The binder, a nanobody, covers a largely helical surface of a DsrE family protein, where methionines and a phenylalanine lie among charged side chains. Everything said here about structures and binding comes from computation, not measurement.

Target sequence: MEMKKTVFYIITGEMDRARMALMVARRSAEFKRFQDVKVILQGPSEKLLLDENPEIKDNIDFLIKNHNIDSACKFIAEQMNISDPIIKRGVELKPGGERLAALVNDDYVPLVF

Starting nanobody: QVQLVESGGGSVQAGGSLRLSCAASGSLSNLDVEGWYRQAPGKQRELVAAIEIGGRTAYADFVKGRFTISRDNAKNTVYLQMNSLKPEDTAVYYCKATLVDFGRHFSERDYWGQGTQVTVSS

This is the structural model for those sequences.
Amino acid sequence: MEMKKTVFYIITGEMDRARMALMVARRSAEFKRFQDVKVILQGPSEKLLLDENPEIKDNIDFLIKNHNIDSACKFIAEQMNISDPIIKRGVELKPGGERLAALVNDDYVPLVF
Amino acid sequence: QVQLVESGGGSVQAGGSLRLSCAASGSLSNLDVEGWYRQAPGKQRELVAAIEIGGRTAYADFVKGRFTISRDNAKNTVYLQMNSLKPEDTAVYYCKATLVDFGRHFSERDYWGQGTQVTVSS
Repeated sequence: MEMKKTVFYIITGEMDRARMALMVARRSAEFKRFQDVKVILQGPSEKLLLDENPEIKDNIDFLIKNHNIDSACKFIAEQMNISDPIIKRGVELKPGGERLAALVNDDYVPLVF
Repeated sequence: QVQLVESGGGSVQAGGSLRLSCAASGSLSNLDVEGWYRQAPGKQRELVAAIEIGGRTAYADFVKGRFTISRDNAKNTVYLQMNSLKPEDTAVYYCKATLVDFGRHFSERDYWGQGTQVTVSS
């Protein structure tokens, strides 16, 4: 049996959708629904890394601890002036499009939100 | 509100069995997943087993077929059957239920039991 590797590519500005995508990513990683789960945050969804909601923080903390967050997009974080807090959360800033391509070329199935 | 009450913990010799129960009271509308976690002294809390609302189960690698999670919907109770217990299974076992709430904003709510001690002596 070949379970798939997935990358949750979260770019939405609709925050309820972004929160739901994070929940599904966290549950997918925690409950081993896939061989591997990666998350890329690009665009307005990068603000989730600064969200004070304990539910969101818990999901992000789980994903960081288990090495599931690949990156947040460097360019967007700079344009939004949130680079420093993202780095302080322990998330790498990288070019989002390049990271998406690298993961897909490594047989990750992209799920786009 | 949901309250979770664990039972079935205790002391047992290595190789023995225990059955943990987690009875839920209150509304379980929008239940998404239930699970058992454990925490040994000096260690982080870790997943043991989970059962999703659709019936899919997941187990930690250390379980290696020794434990089985199940749910009795009529009793709103989740069980963890623990067989072939080892001293390294000694921990406080917690049940958790996660409900997905719809309101002004999408959210999820986690409810935890108080924990039940499992002690396995060699």

Residues are numbered sequentially along each chain, not by an antibody scheme. Every substitution is in the nanobody, and each mutant is built from and compared with the reference, the best design so far.

## Mutant 1

In CDR3, F106 lies against target D16, R19, M20 and M23, with a backbone hydrogen bond to D16, while S107 grazes target E55. What does F106->Y + S107->F do?

Result: Predicted affinity holds about level, so the starting design remains the reference. Y106 keeps target D16, R19 and M20 but loses M23 and the hydrogen bond, and F107 only brushes E55. A similar aromatic ring seems an adequate stand-in at 106.

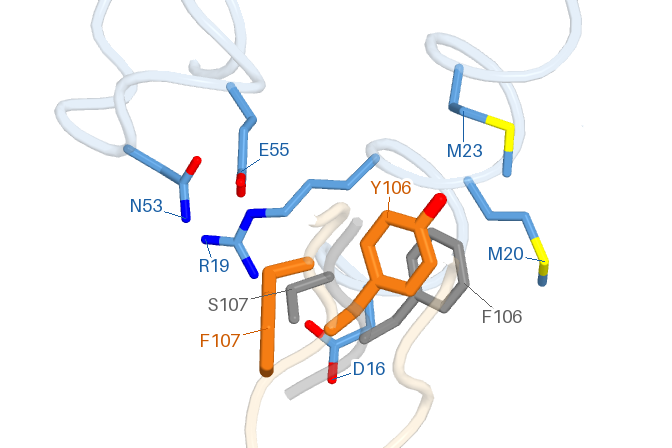
F106->Y + S107->F near target D16, R19, M20, M23 and E55, with old side chains gray, new ones orange and target residues blue. Each close-up shows one of several predicted models, with close polar atoms joined by dashes; the text goes by what most predictions agree on, which may be fewer bonds.

## Mutant 2

F106->G + S107->P replaces the same ring and its lightly engaged neighbor. How does it compare?

Result: Predicted affinity falls sharply, and no reliable binding position emerges. Glycine removes the ring from the target's methionines and proline constrains the loop backbone; either could be responsible.

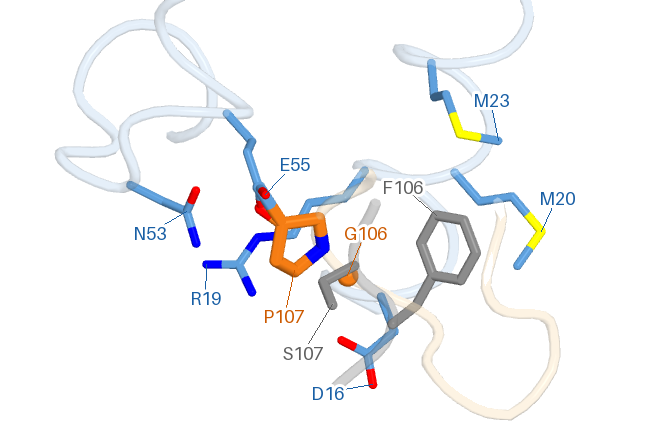
F106->G + S107->P beside target D16, R19, M20, M23 and E55.

## Mutant 3

E52 in CDR2 forms a salt bridge with target R33. What follows from E52->T?

Result: The substitution is expected to hurt badly, and the nanobody cannot be placed with confidence. Threonine is short and uncharged, so loss of the salt bridge is the likely cause.

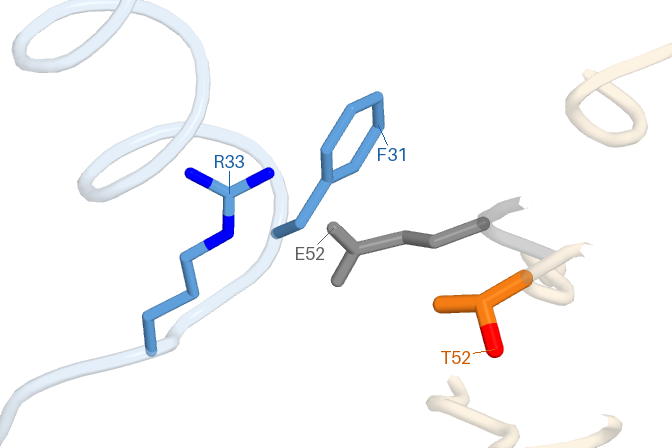
E52->T laid onto the reference pose, with target F31 and R33.

## Mutant 4

R104 in CDR3 makes only glancing contact with target D16. Does R104->N matter?

Result: Predicted affinity is essentially unchanged. N104 is just as peripheral, suggesting that the arginine's charge contributes little.

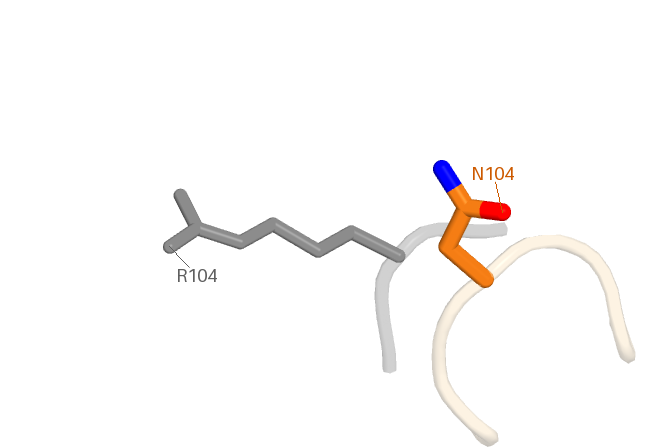
R104->N, with no target residue close enough to draw.

## Mutant 5

S107 scarcely reaches target E55. What happens with S107->H?

Result: This is expected neither to help nor to hurt, and is not kept. H107 does hydrogen-bond to target E55, but such a bond may merely replace one with water.

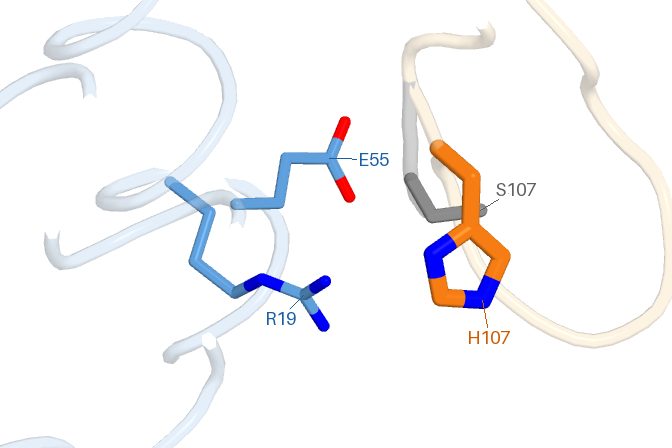
S107->H with target R19 and E55.

## Mutant 6

R56 in CDR2 hydrogen-bonds to the backbone of target F31 and K32 and rests against R33. T98 in CDR3 touches target R27. How does R56->S + T98->E fare?

Result: Predicted affinity rises, and this mutant becomes the reference. E98 forms a salt bridge with target R27, despite the negative E30 nearby, while S56 just skims F31. Nanobody A58, H105 and D110 gain contacts with target E30, D16 and E55 respectively; nanobody Y37 loses E30, and L47 loses F31. Adding an acid and removing an arginine could both suit this arginine-rich surface, so neither earns sole credit.

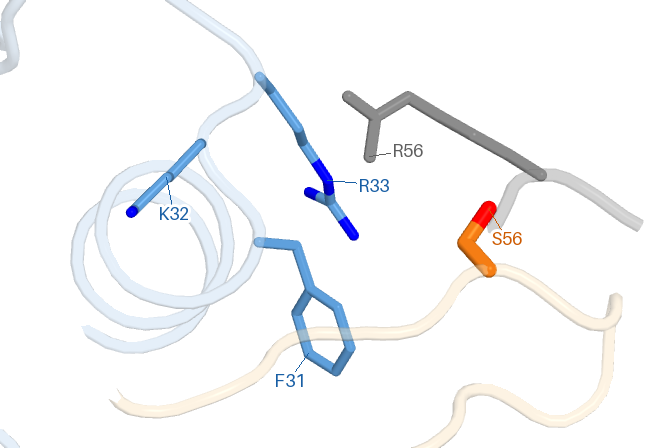
R56->S with target F31, K32 and R33.

## Mutant 7

E98 now pairs with target R27 and sits near E30. What is the effect of E98->S?

Result: Predicted affinity drops steeply, leaving no dependable model of the complex. The salt bridge probably outweighs any repulsion from target E30. The starting design managed with threonine here, but it also had R56, so the need for an acid may depend on context.

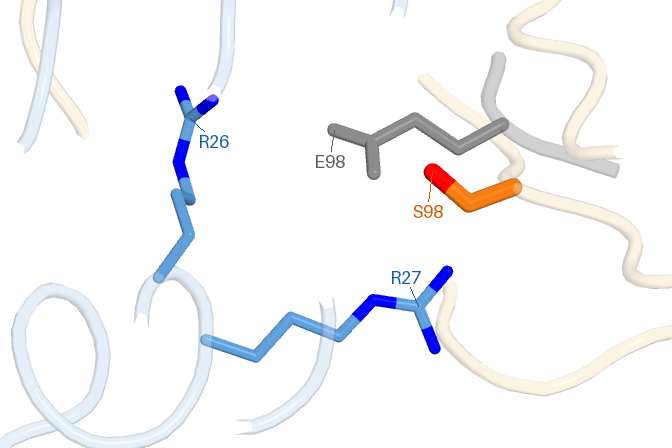
E98->S with target R26 and R27.

## Mutant 8

D110 in CDR3 touches target E55 and shares a backbone hydrogen bond with it, while its charge lies near both E55 and D58. What does D110->N bring?

Result: The substitution is expected to help and is carried forward. N110 keeps the packing and the bond, and nanobody K96 gains a salt bridge with target D58. Asparagine has nearly aspartate's shape without its charge, which likely relieves repulsion from the target's acids.

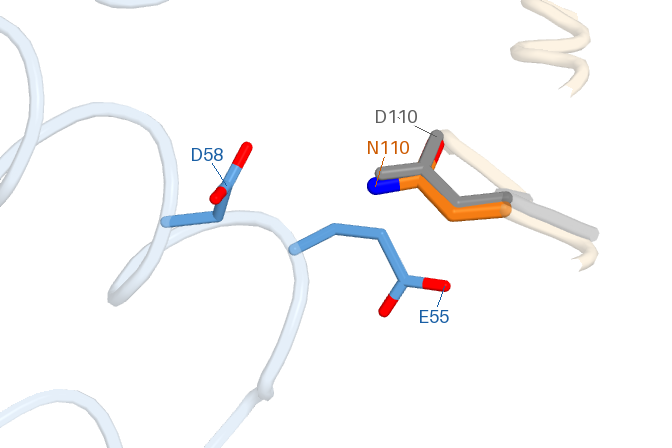
D110->N with target E55 and D58.

## Mutant 9

A58 in the nanobody's CDR2 sits against target E30 and F31. What comes of A58->Y?

Result: Predicted affinity rises, making this the new reference. Y58 lies against target F31 and K32, where a ring plausibly covers more nonpolar surface than a methyl group. Nanobody D32 settles against target R27, Y37 switches its hydrogen bond from target R26 to E30, and Q44 bonds to target K65. Nanobody E52 loses contact with target F31, and K96 loses its bridge to target D58.

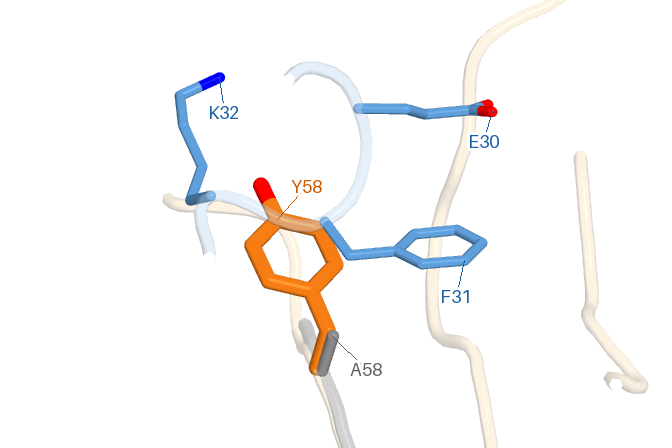
A58->Y with target E30, F31 and K32, the old binder laid onto the new pose.

## Mutant 10

Y58 contacts target F31 and K32, and F102 in CDR3 leans on target M20. Where does Y58->F + F102->T lead?

Result: Predicted affinity barely moves, and the reference stands. F58 keeps target F31 but not K32, T102 hardly reaches M20, and nanobody D32 loses its packing with target R27. Unless the effects cancel, neither the hydroxyl at 58 nor the ring at 102 seems essential.

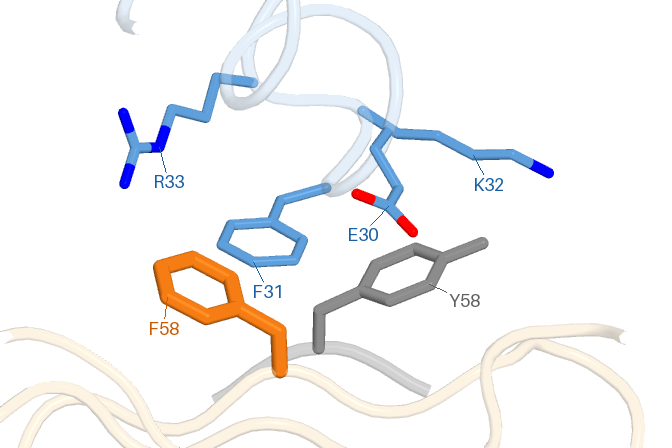
Y58->F with target E30, F31, K32 and R33.

## Mutant 11

R104 still only brushes target D16. What about R104->H?

Result: No real change in affinity is predicted. Histidine makes the same faint contact as arginine and asparagine, consistent with a position at the edge of the site.

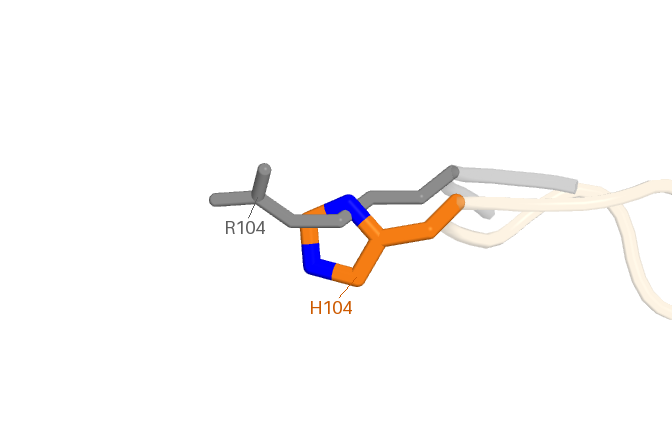
R104->H, with no target residue near enough to show.

## Mutant 12

F102 and F106 both touch target M20, and F106 also meets D16, R19 and M23. What is the outcome of F102->N + F106->L?

Result: The pair is expected to hurt severely, with no trustworthy pose found. Since threonine at 102 was tolerated in mutant 10, suspicion falls on L106, though asparagine or the loss of both rings together may contribute.

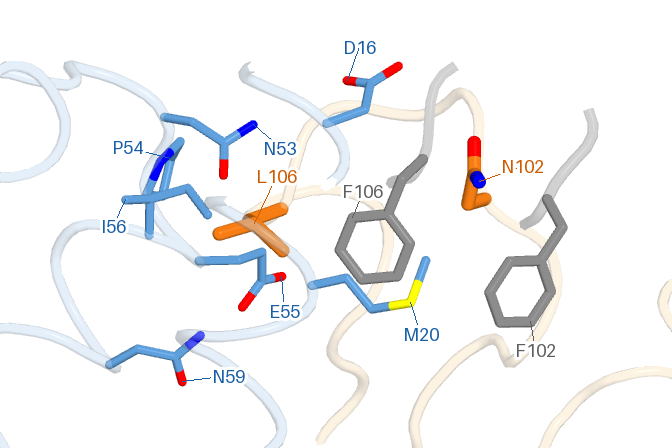
F102->N + F106->L laid onto the reference pose, near target D16, M20, E55 and I56.

## Mutant 13

In CDR3, V100 contacts target M23, while N110 touches and hydrogen-bonds to target E55. How does V100->D + N110->Y compare?

Result: Predicted affinity falls. D100 makes no lasting contact, Y110 touches target E55 without the bond, and the nanobody shifts. Its Y37 moves from target E30 to D58, its L47 meets target F62, and its D32 loses target R27, salt bridge included. A charge beside methionine or extra bulk at 110 could each explain this.

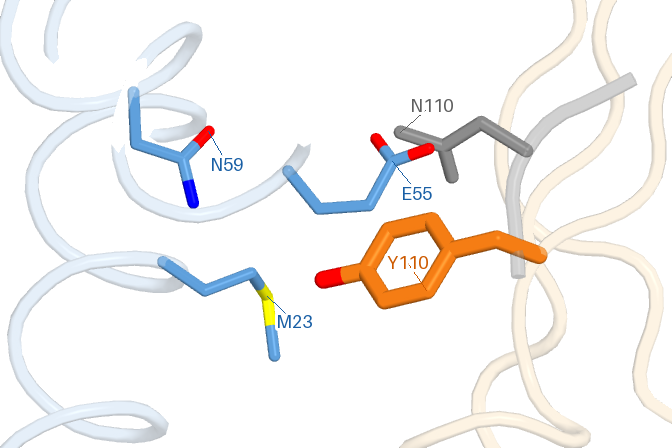
N110->Y with target M23, E55 and N59.

## Mutant 14

D32 in CDR1 lies against target R27 and forms a salt bridge with it. A50 in CDR2 touches target F31. What does D32->P + A50->L do?

Result: A large fall in affinity is predicted. P32 has no persistent partner, although L50 still meets target F31. Nanobody V33 loses target R27, and L47 loses target E30. The missing salt bridge is a plausible cause, but proline may also distort the loop, and leucine may crowd F31.

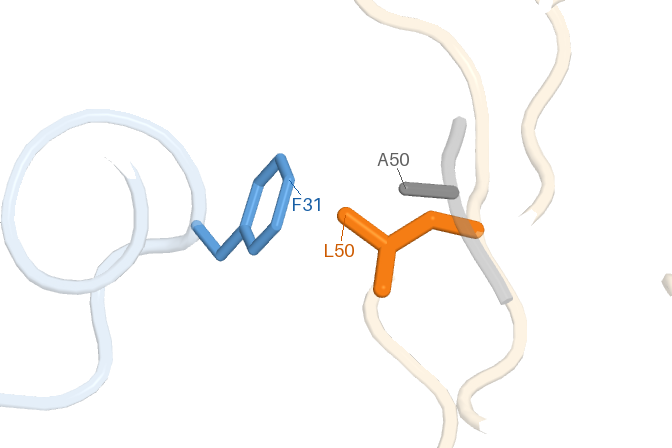
A50->L with target F31.

## Mutant 15

V33 in CDR1 rests against target R27 and F31. Does V33->A make a difference?

Result: Predicted affinity stays about the same, and the substitution is not adopted. A33 only grazes target R27, and nanobody D32 loses its packing there. These contacts appear dispensable.

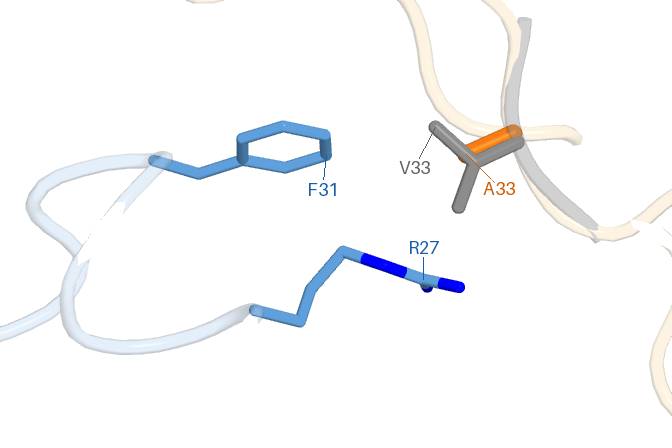
V33->A with target R27 and F31.

## Mutant 16

E108 in CDR3 lies along target M23 and E55 and hydrogen-bonds to N59. What happens with E108->Y?

Result: The substitution is expected to hurt. Y108 keeps both packing partners but bonds to target R26 in place of N59, and nanobody D32 loses its packing with target R27. The contacts do not clearly explain the decline; glutamate may better suit the nearby target arginines.

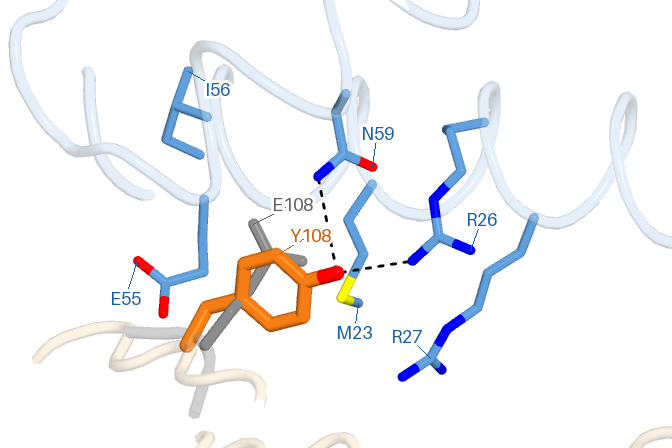
E108->Y with target M23, R26, R27, E55 and N59.

## Mutant 17

V33 touches target R27 and F31, while F106 spans target D16, R19, M20 and M23. How does V33->A + F106->I fare?

Result: Predicted affinity falls a long way. A33 skims its partners, I106 retains only target M20 and loses the backbone bond to D16, and nanobody E108 no longer lies against target E55. Because V33->A alone was neutral, F106->I is the likely cause: branched isoleucine seems unable to cover what a flat ring does.

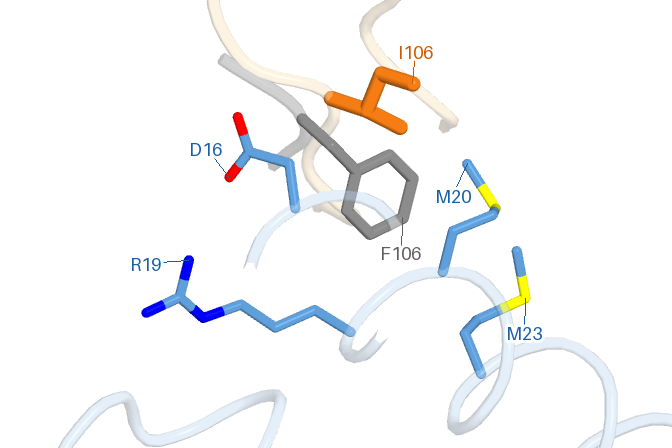
F106->I with target D16, R19, M20 and M23.

## What this target wants

The best design is mutant 9, carrying R56->S + A58->Y + T98->E + D110->N. Its predicted affinity is far above the starting design's, and its modelled interface is moderately confident.

Final nanobody: QVQLVESGGGSVQAGGSLRLSCAASGSLSNLDVEGWYRQAPGKQRELVAAIEIGGSTYYADFVKGRFTISRDNAKNTVYLQMNSLKPEDTAVYYCKAELVDFGRHFSERNYWGQGTQVTVSS

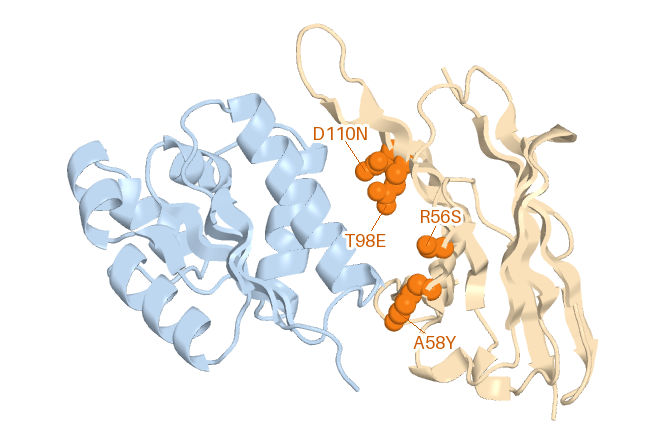
The final complex, with the target pale blue, the nanobody pale orange and side chains that differ from the start as orange spheres.

The predictions favor acids facing the target's arginines: nanobody E52 for R33, E98 for R26 and R27, and probably D32 for R27. They also favor keeping E108 beside target M23 and N59. At nanobody 110, next to target E55 and D58, neutral asparagine is preferred to aspartate.

Aromatic rings are favored at nanobody 106, over target M20 and its neighbors, and at 58, against target F31. Phenylalanine and tyrosine both appear to serve. Nanobody positions 33, 104 and 107, and perhaps 102, tolerate some change, though the substitutions tried bring no predicted gain.

The predictions argue against short neutral replacements for nanobody E52 or E98, tyrosine at 108, and nonaromatic residues at 106. V100->D + N110->Y and D32->P + A50->L are also disfavored, although the blame within each pair is unresolved.